Scientist: The target is a MobA-like NTP transferase domain-containing protein from Aeromicrobium.

Target sequence: MPPTADWDAIVLAGGRGSRLGGVDKAALEVGGETLLARTLLAVEGAGRVIVAGDPRPLPEGTIVVQEEPRFAGPAAAIGAAMAEVRAPYVFLSGCDHPFLSDAVDLLLDSASGDGVIAIDGDGRRQYLMSVLDAAALRASIAAQPTLVDLSVRTLLVPLELMEIPIPVRAALDIDTWHDQKQALAEGNRDG

Starting minibinder: SYEELSDKEVLERVVAALDELQRRGMTKENKRKIKQIVKEYAKLRRGEITKTELFEFVERVLAQ

Predicted complex (target, then binder):
Amino acid sequence: MPPTADWDAIVLAGGRGSRLGGVDKAALEVGGETLLARTLLAVEGAGRVIVAGDPRPLPEGTIVVQEEPRFAGPAAAIGAAMAEVRAPYVFLSGCDHPFLSDAVDLLLDSASGDGVIAIDGDGRRQYLMSVLDAAALRASIAAQPTLVDLSVRTLLVPLELMEIPIPVRAALDIDTWHDQKQALAEGNRDG
Amino acid sequence: SYEELSDKEVLERVVAALDELQRRGMTKENKRKIKQIVKEYAKLRRGEITKTELFEFVERVLAQ
């Protein structure tokens, strides 16, 4: 039986921006589950799930890749992961959004052309919450003289992406979620 | 008038509608309504409908 999914997932779980206060962000917990586990659950419908970053225990069937050279940046990590992508579309994610599951089907259902990208209520594009045409992404990768120290934003410039608004909670990153939880706890103690 | 809203104000109102549906609960029905609103917003961005048509649609969806 051929693979049934029209999309694969790339999850960026490493690199220099992967830490919060010296702690691996992918290992931070929300509601008793790590951000990585929450992300993997959100994209479990993918044909292939490719995690880019340092080796770590992962569910059976998950493909692990690492950019070369190490710490070459997120575009290099995507480039390494694209060698494993077989589907016509790829869901591109980090581990920063604990409620990613609120947005996944919305983005997948909207995907067409070169792809779609989530936007928050301020109109800010979420480059690590996007569904991209794999061929268009490979073409951009091939056009770059190097992927080293290249931002995801710059990698995606050649693609014509439809901006998709998402619910407020889906757009919350771990830094903002952590600050909101801390502010509520401090208010309760003082009140 | 809806037609006087800036693009930013349109986006803010669309996101508020999505947030309202999420606050009502992420049931199968409310997820479908969120998808409908997002698809209608995309039509506005492609120039296929007006801001008035978008928000009349949003109001109908929220009233269901």

Colleague: All structures and effects on binding here are computed predictions, not measurements.

Scientist: How does D19N, in the binder's first helix, compare with the starting design in affinity?

Colleague: It is predicted to bind better and becomes the working design. Both side chains rest against target V168, but asparagine adds a hydrogen bond to its backbone. The amide can donate a hydrogen where aspartate cannot, which probably explains the gain.

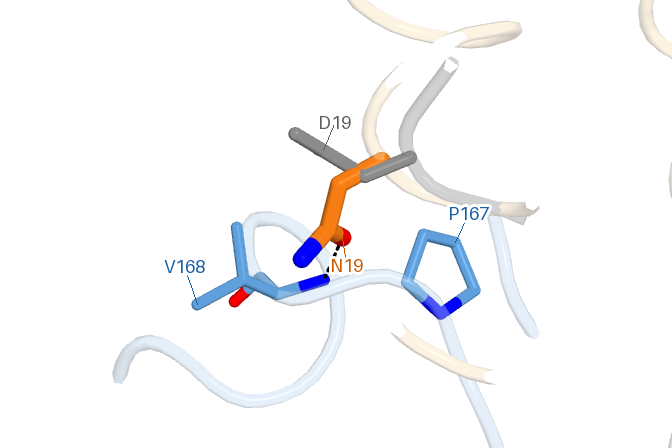
D19N beside target P167 and V168, with the old side chain gray, the new one orange and target residues blue. Throughout, dashed lines are the polar contacts of just the one model drawn; some don't hold up in repeat predictions, and the text doesn't count them.

Scientist: Would you expect L11F/Q22N/K35Q/Y41V, spanning both helices, to improve, impair or maintain binding?

Colleague: It likely impairs binding severely. In the working design, L11 meets target I119, Q22 hydrogen-bonds to target D102 and R169, K35 pairs with target D105, and Y41 lies against target P165. The variant cannot be placed reliably, so the fate of those contacts is unknown, and no single substitution takes the blame.

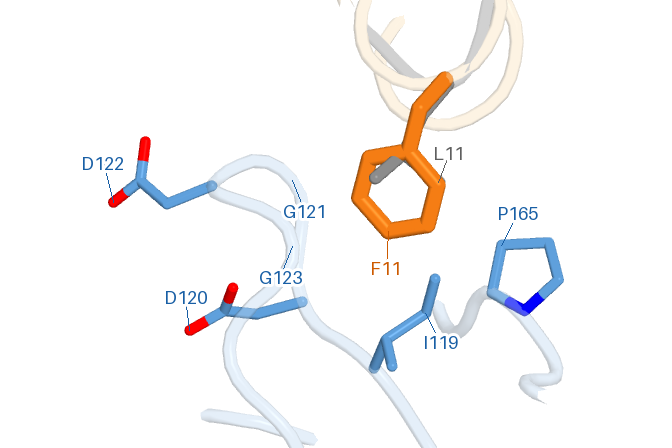
L11F laid onto the earlier design's pose, with target I119 through G123 and P165.

Scientist: Does E12D, in the first helix, leave binding intact?

Colleague: No, it weakens predicted binding, so E12 stays. Aspartate keeps the charge on a shorter side chain, and either residue only grazes target G121. The contacts don't explain the loss.

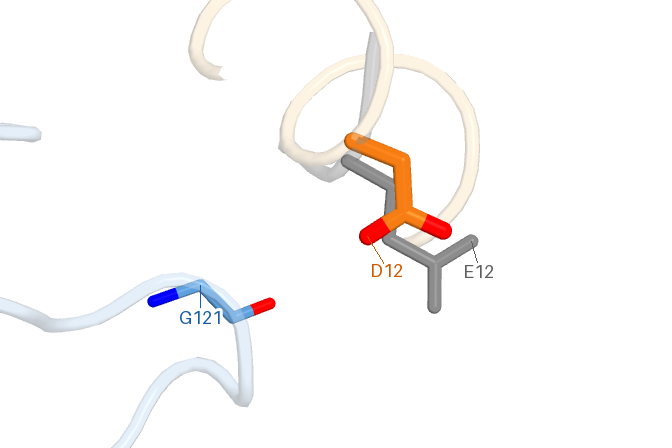
E12D beside target G121.

Scientist: Would I34M, in the second helix, be preferred over the working design?

Colleague: Yes, it is predicted to bind better and is carried forward. Isoleucine sits against target L106, whereas methionine only brushes L106 and P167. Binder K35 gains contact with target D109 and binder V38 with target I164, although Q22 loses both hydrogen bonds and its contact with target P167. Perhaps the flexible, unbranched side chain lets the second helix settle more favorably.

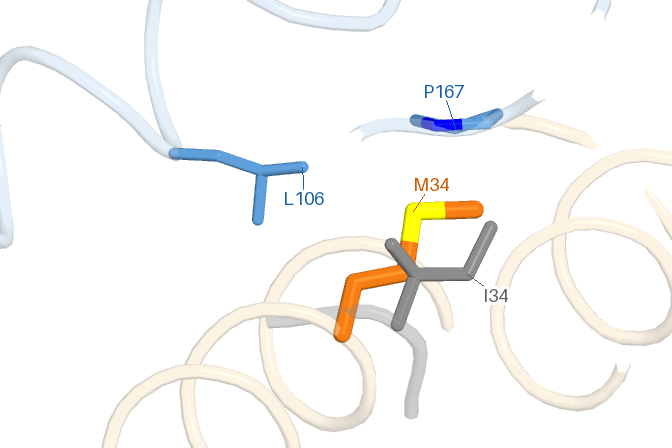
I34M with target L106 and P167.

Scientist: Where does L11R/L18A/Q22V/K31Y stand relative to the working design?

Colleague: Far behind in predicted binding, with no dependable placement on the target. Beforehand, L11 and L18 cover target I119, G121 and P165 through P167, Q22 meets target R169, and K31 in the second helix skims target D105. Charging one leucine position and truncating the other could undermine the nonpolar contact, but the four effects can't be separated.

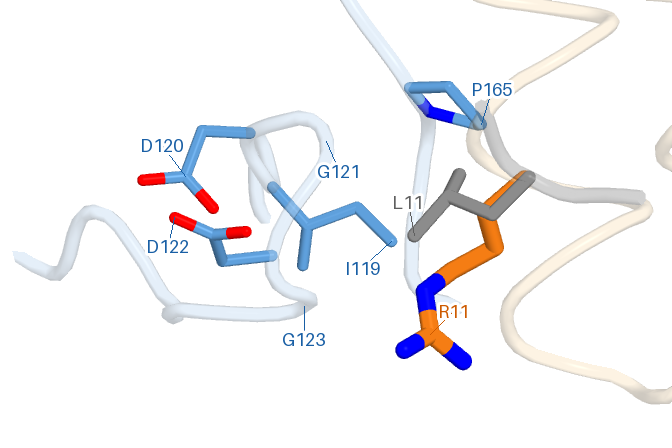
L11R with target I119 through G123 and P165.

Scientist: How does E12Q compare in affinity?

Colleague: Its predicted affinity closely matches that of the working design, which keeps E12. Glutamine grazes target G121 just as glutamate does. Taken with E12D, this suggests that length matters more than charge here.

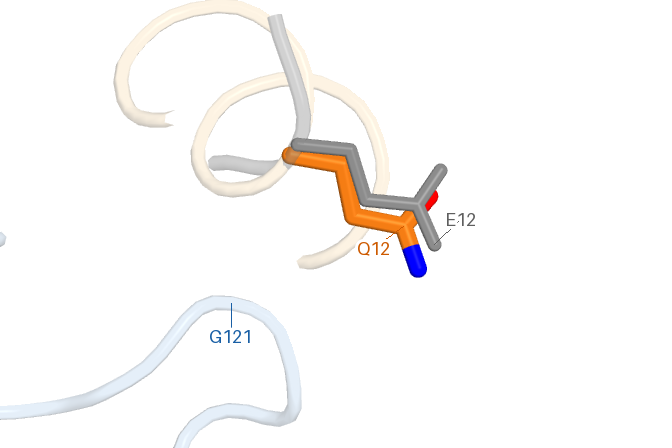
E12Q beside target G121.

Scientist: What is your estimate for N19K: improved, impaired or maintained binding?

Colleague: Likely much impaired. Lysine still touches target V168 but loses the backbone hydrogen bond. Elsewhere, binder K31 and K35 gain salt bridges and Q22 a hydrogen bond, while the contacts gained with I34M disappear. A long, charged side chain seems a poor replacement for the short amide.

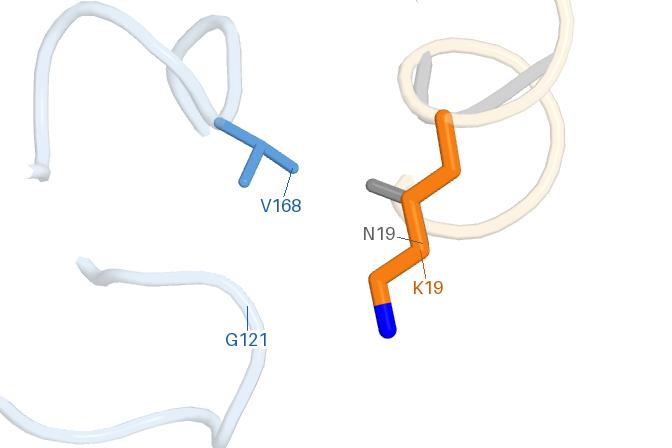
N19K with target G121 and V168, the old binder laid onto the new pose.

Scientist: Is binding left intact by D7K/Q22W/K28P/K35R?

Colleague: No, predicted binding drops sharply. Binder positions 7 and 28 make no lasting target contact before or after, and tryptophan meets target R169 as glutamine does. R35 even adds contact with target L106 and a salt bridge to target D109. The contacts don't account for the drop; proline might disturb the second helix, though that substitution isn't isolated.

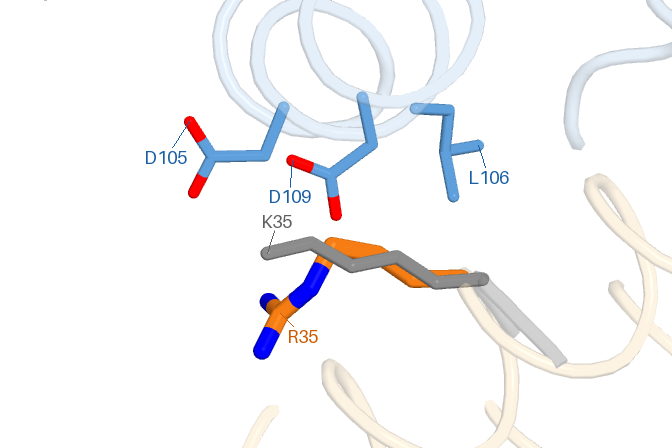
K35R with target D105, L106 and D109.

Scientist: Would E12Q/R13K/M26R/A42M be preferred for engaging the target?

Colleague: Yes, it is modelled to bind better, and all four substitutions join the working design. In the binder's loop, R26 turns simple contact with target D102 into a salt bridge, despite the like charge of target R169 nearby. In the second helix, M42 reaches target S110, M162 and I164, where alanine scarcely reaches M162. Q12 still grazes target G121, and position 13 still has no stable contact. Binder Q22 also regains its hydrogen bond to D102. Charge pairing and fuller packing are plausible contributors, but neither is tested alone.

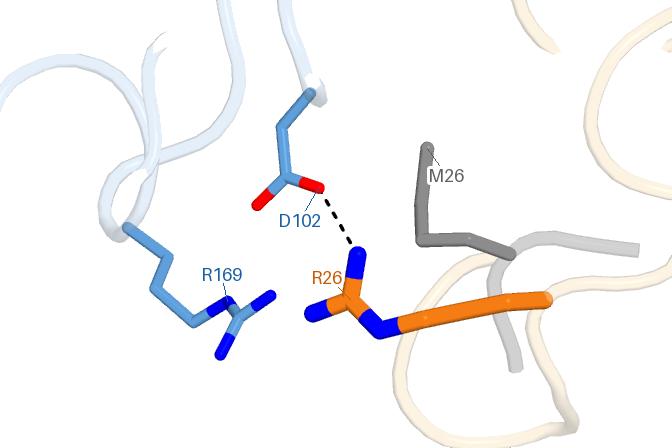
M26R with target D102 and R169.

Scientist: Where does L18E/R26H/K35R/R45W stand against that design?

Colleague: Behind it in predicted binding. E18 keeps leucine's contacts with target P165 through P167, but puts a charge on a nonpolar surface. H26 loses the salt bridge to target D102, and W45, in the second helix, loses the one to target E163. R35 gains one to target D109, apparently too little to compensate.

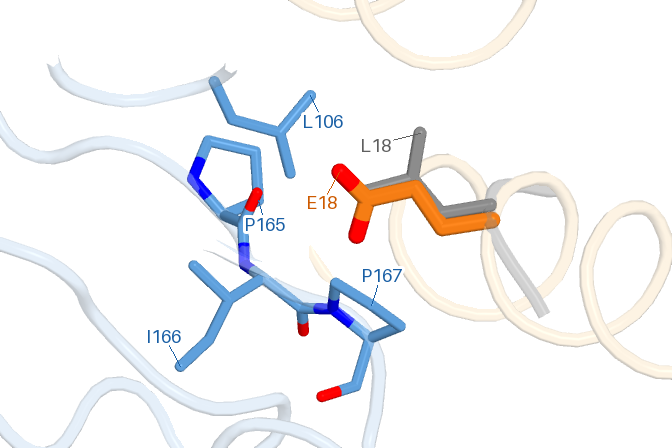
L18E with target L106, P165, I166 and P167.

Scientist: How does Y41D, in the second helix, compare with the working design?

Colleague: Predicted affinity is about the same, so Y41 stays. Aspartate still touches target P165, although binder V38 loses its contact there. The aromatic ring appears dispensable.

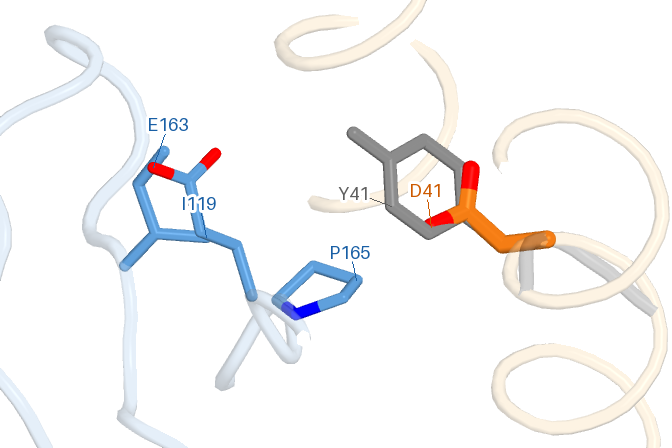
Y41D with target I119, E163 and P165.

Scientist: Would you estimate that N19Y improves, impairs or maintains binding?

Colleague: It likely impairs binding. Tyrosine leans on target V168 without asparagine's backbone hydrogen bond. Aspartate, lysine and tyrosine all lack that bond and all trail asparagine, suggesting that contact alone is not enough.

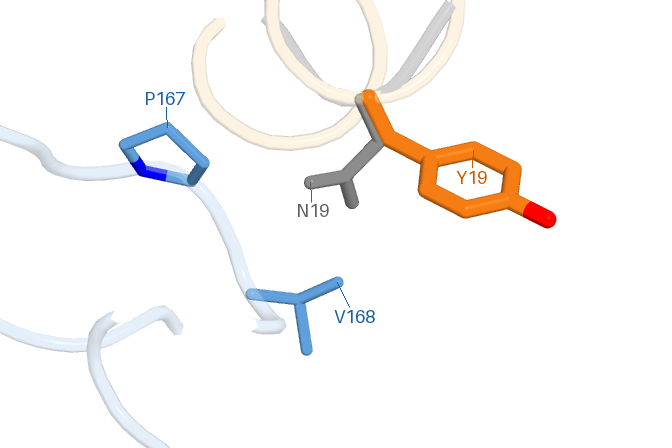
N19Y beside target P167 and V168.

Scientist: Does L11Y/V15N/L18I/Q22V, all in the first helix, leave binding intact?

Colleague: No, computed binding is far weaker. Y11 adds hydrogen bonds to the target backbone at I119 and D120, and N15 adds one at target I166. However, I18 loses leucine's contact with I166, V22 cannot hydrogen-bond to target D102, and binder M34 and V38 lose packing. The new polar contacts seem not to repay the disrupted fit.

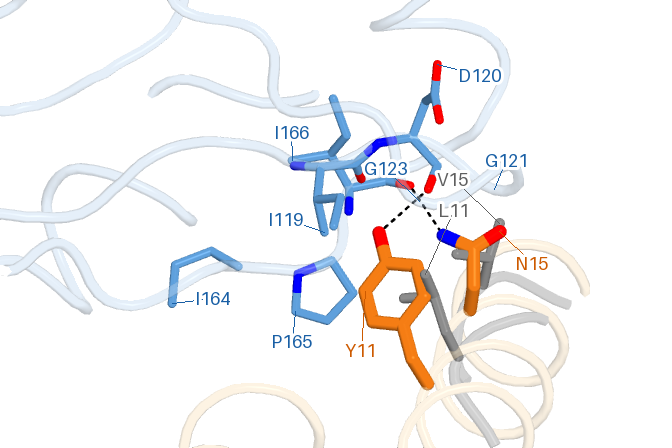
L11Y/V15N with target residues including I119, D120, P165 and I166.

Scientist: Would L18F/N19M/K39N/R46L be preferred over the working design?

Colleague: No, the working design is predicted to bind far better, and the variant finds no trustworthy binding position. The substitutions enlarge the side chain facing target P165 through P167, remove the amide that bonds to target V168, and neutralize the second-helix lysine paired with target D109. R46 only brushes target M162 to begin with. Several of these changes could contribute.

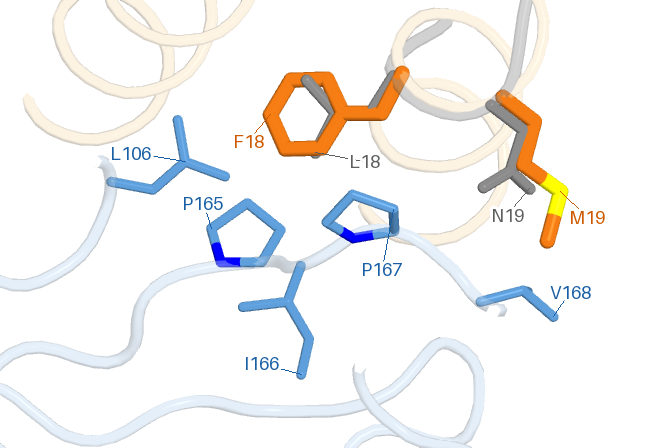
L18F/N19M laid onto the earlier design's pose, with target L106 and P165 through V168.

Scientist: Where does L18P stand?

Colleague: Far behind the working design in predicted binding. Leucine spans target P165, I166 and P167, while proline reaches only P167, and binder M34, V38 and K39 also lose contacts. Proline lacks the backbone hydrogen a helix needs, so it probably distorts the first helix as well as covering less surface.

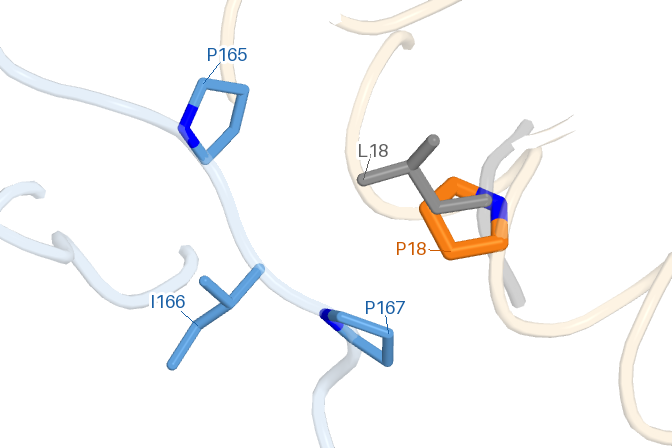
L18P with target P165, I166 and P167.

Scientist: How does L11M compare in affinity?

Colleague: It is predicted to fall short of the working design. Methionine keeps contact with target I119 and P165 but loses target G121, and binder V38 slips off P165. Leucine's branched shape may fit this patch better.

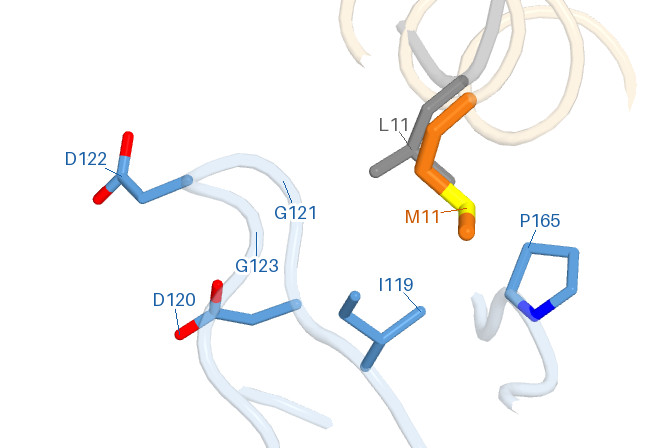
L11M with target I119 through G123 and P165.

Scientist: Do you expect L18M to improve, impair or maintain binding?

Colleague: It likely maintains binding, so L18 stays. Methionine covers the same target stretch, P165 through P167, which suggests that a flexible hydrophobic side chain of similar size suffices. Binder R26 loses its salt bridge, and K35 replaces K39 as the partner of target D109, with little net effect.

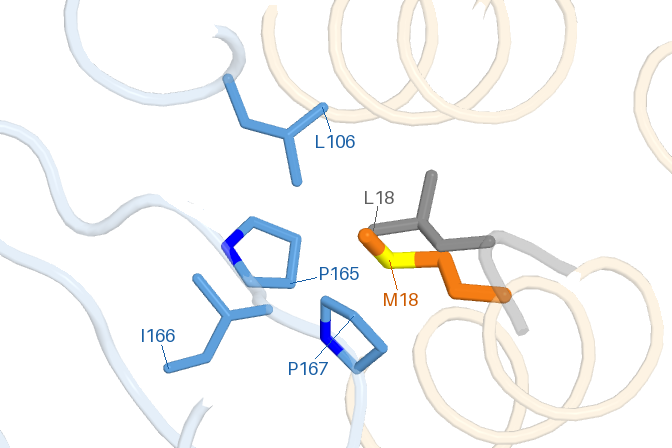
L18M with target L106, P165, I166 and P167.

Scientist: Which design is best overall?

Colleague: The one carrying E12Q/R13K/D19N/M26R/I34M/A42M. It is predicted to bind far better than the start, with a confidently modelled interface.

Final sequence: SYEELSDKEVLQKVVAALNELQRRGRTKENKRKMKQIVKEYMKLRRGEITKTELFEFVERVLAQ

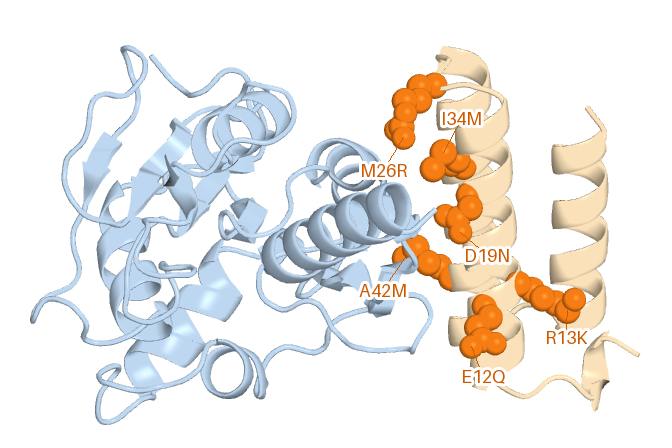
The whole final complex, with the target pale blue, the binder pale orange and side chains that differ from the start as orange spheres.

Scientist: What does this target want from a binder?

Colleague: The predictions favor hydrophobic cover around target I119 and P165 through P167, with leucine at binder position 11 and leucine or methionine at 18, supported by V14 and V38. They favor asparagine at 19 for the target's V168 backbone, and methionine at 34 near target L106.

The best design also sets M42 against target M162 and I164, and meets the target's acidic residues with Q22 and R26 at D102, K39 at D109 and R45 at E163, though their separate contributions are unresolved. Binder position 41 tolerates aspartate, and 12 accepts glutamate or glutamine.

The predictions argue against proline at 18, aspartate at 12, methionine at 11, losing the amide at 19, and trading established packing for extra hydrogen bonds or salt bridges.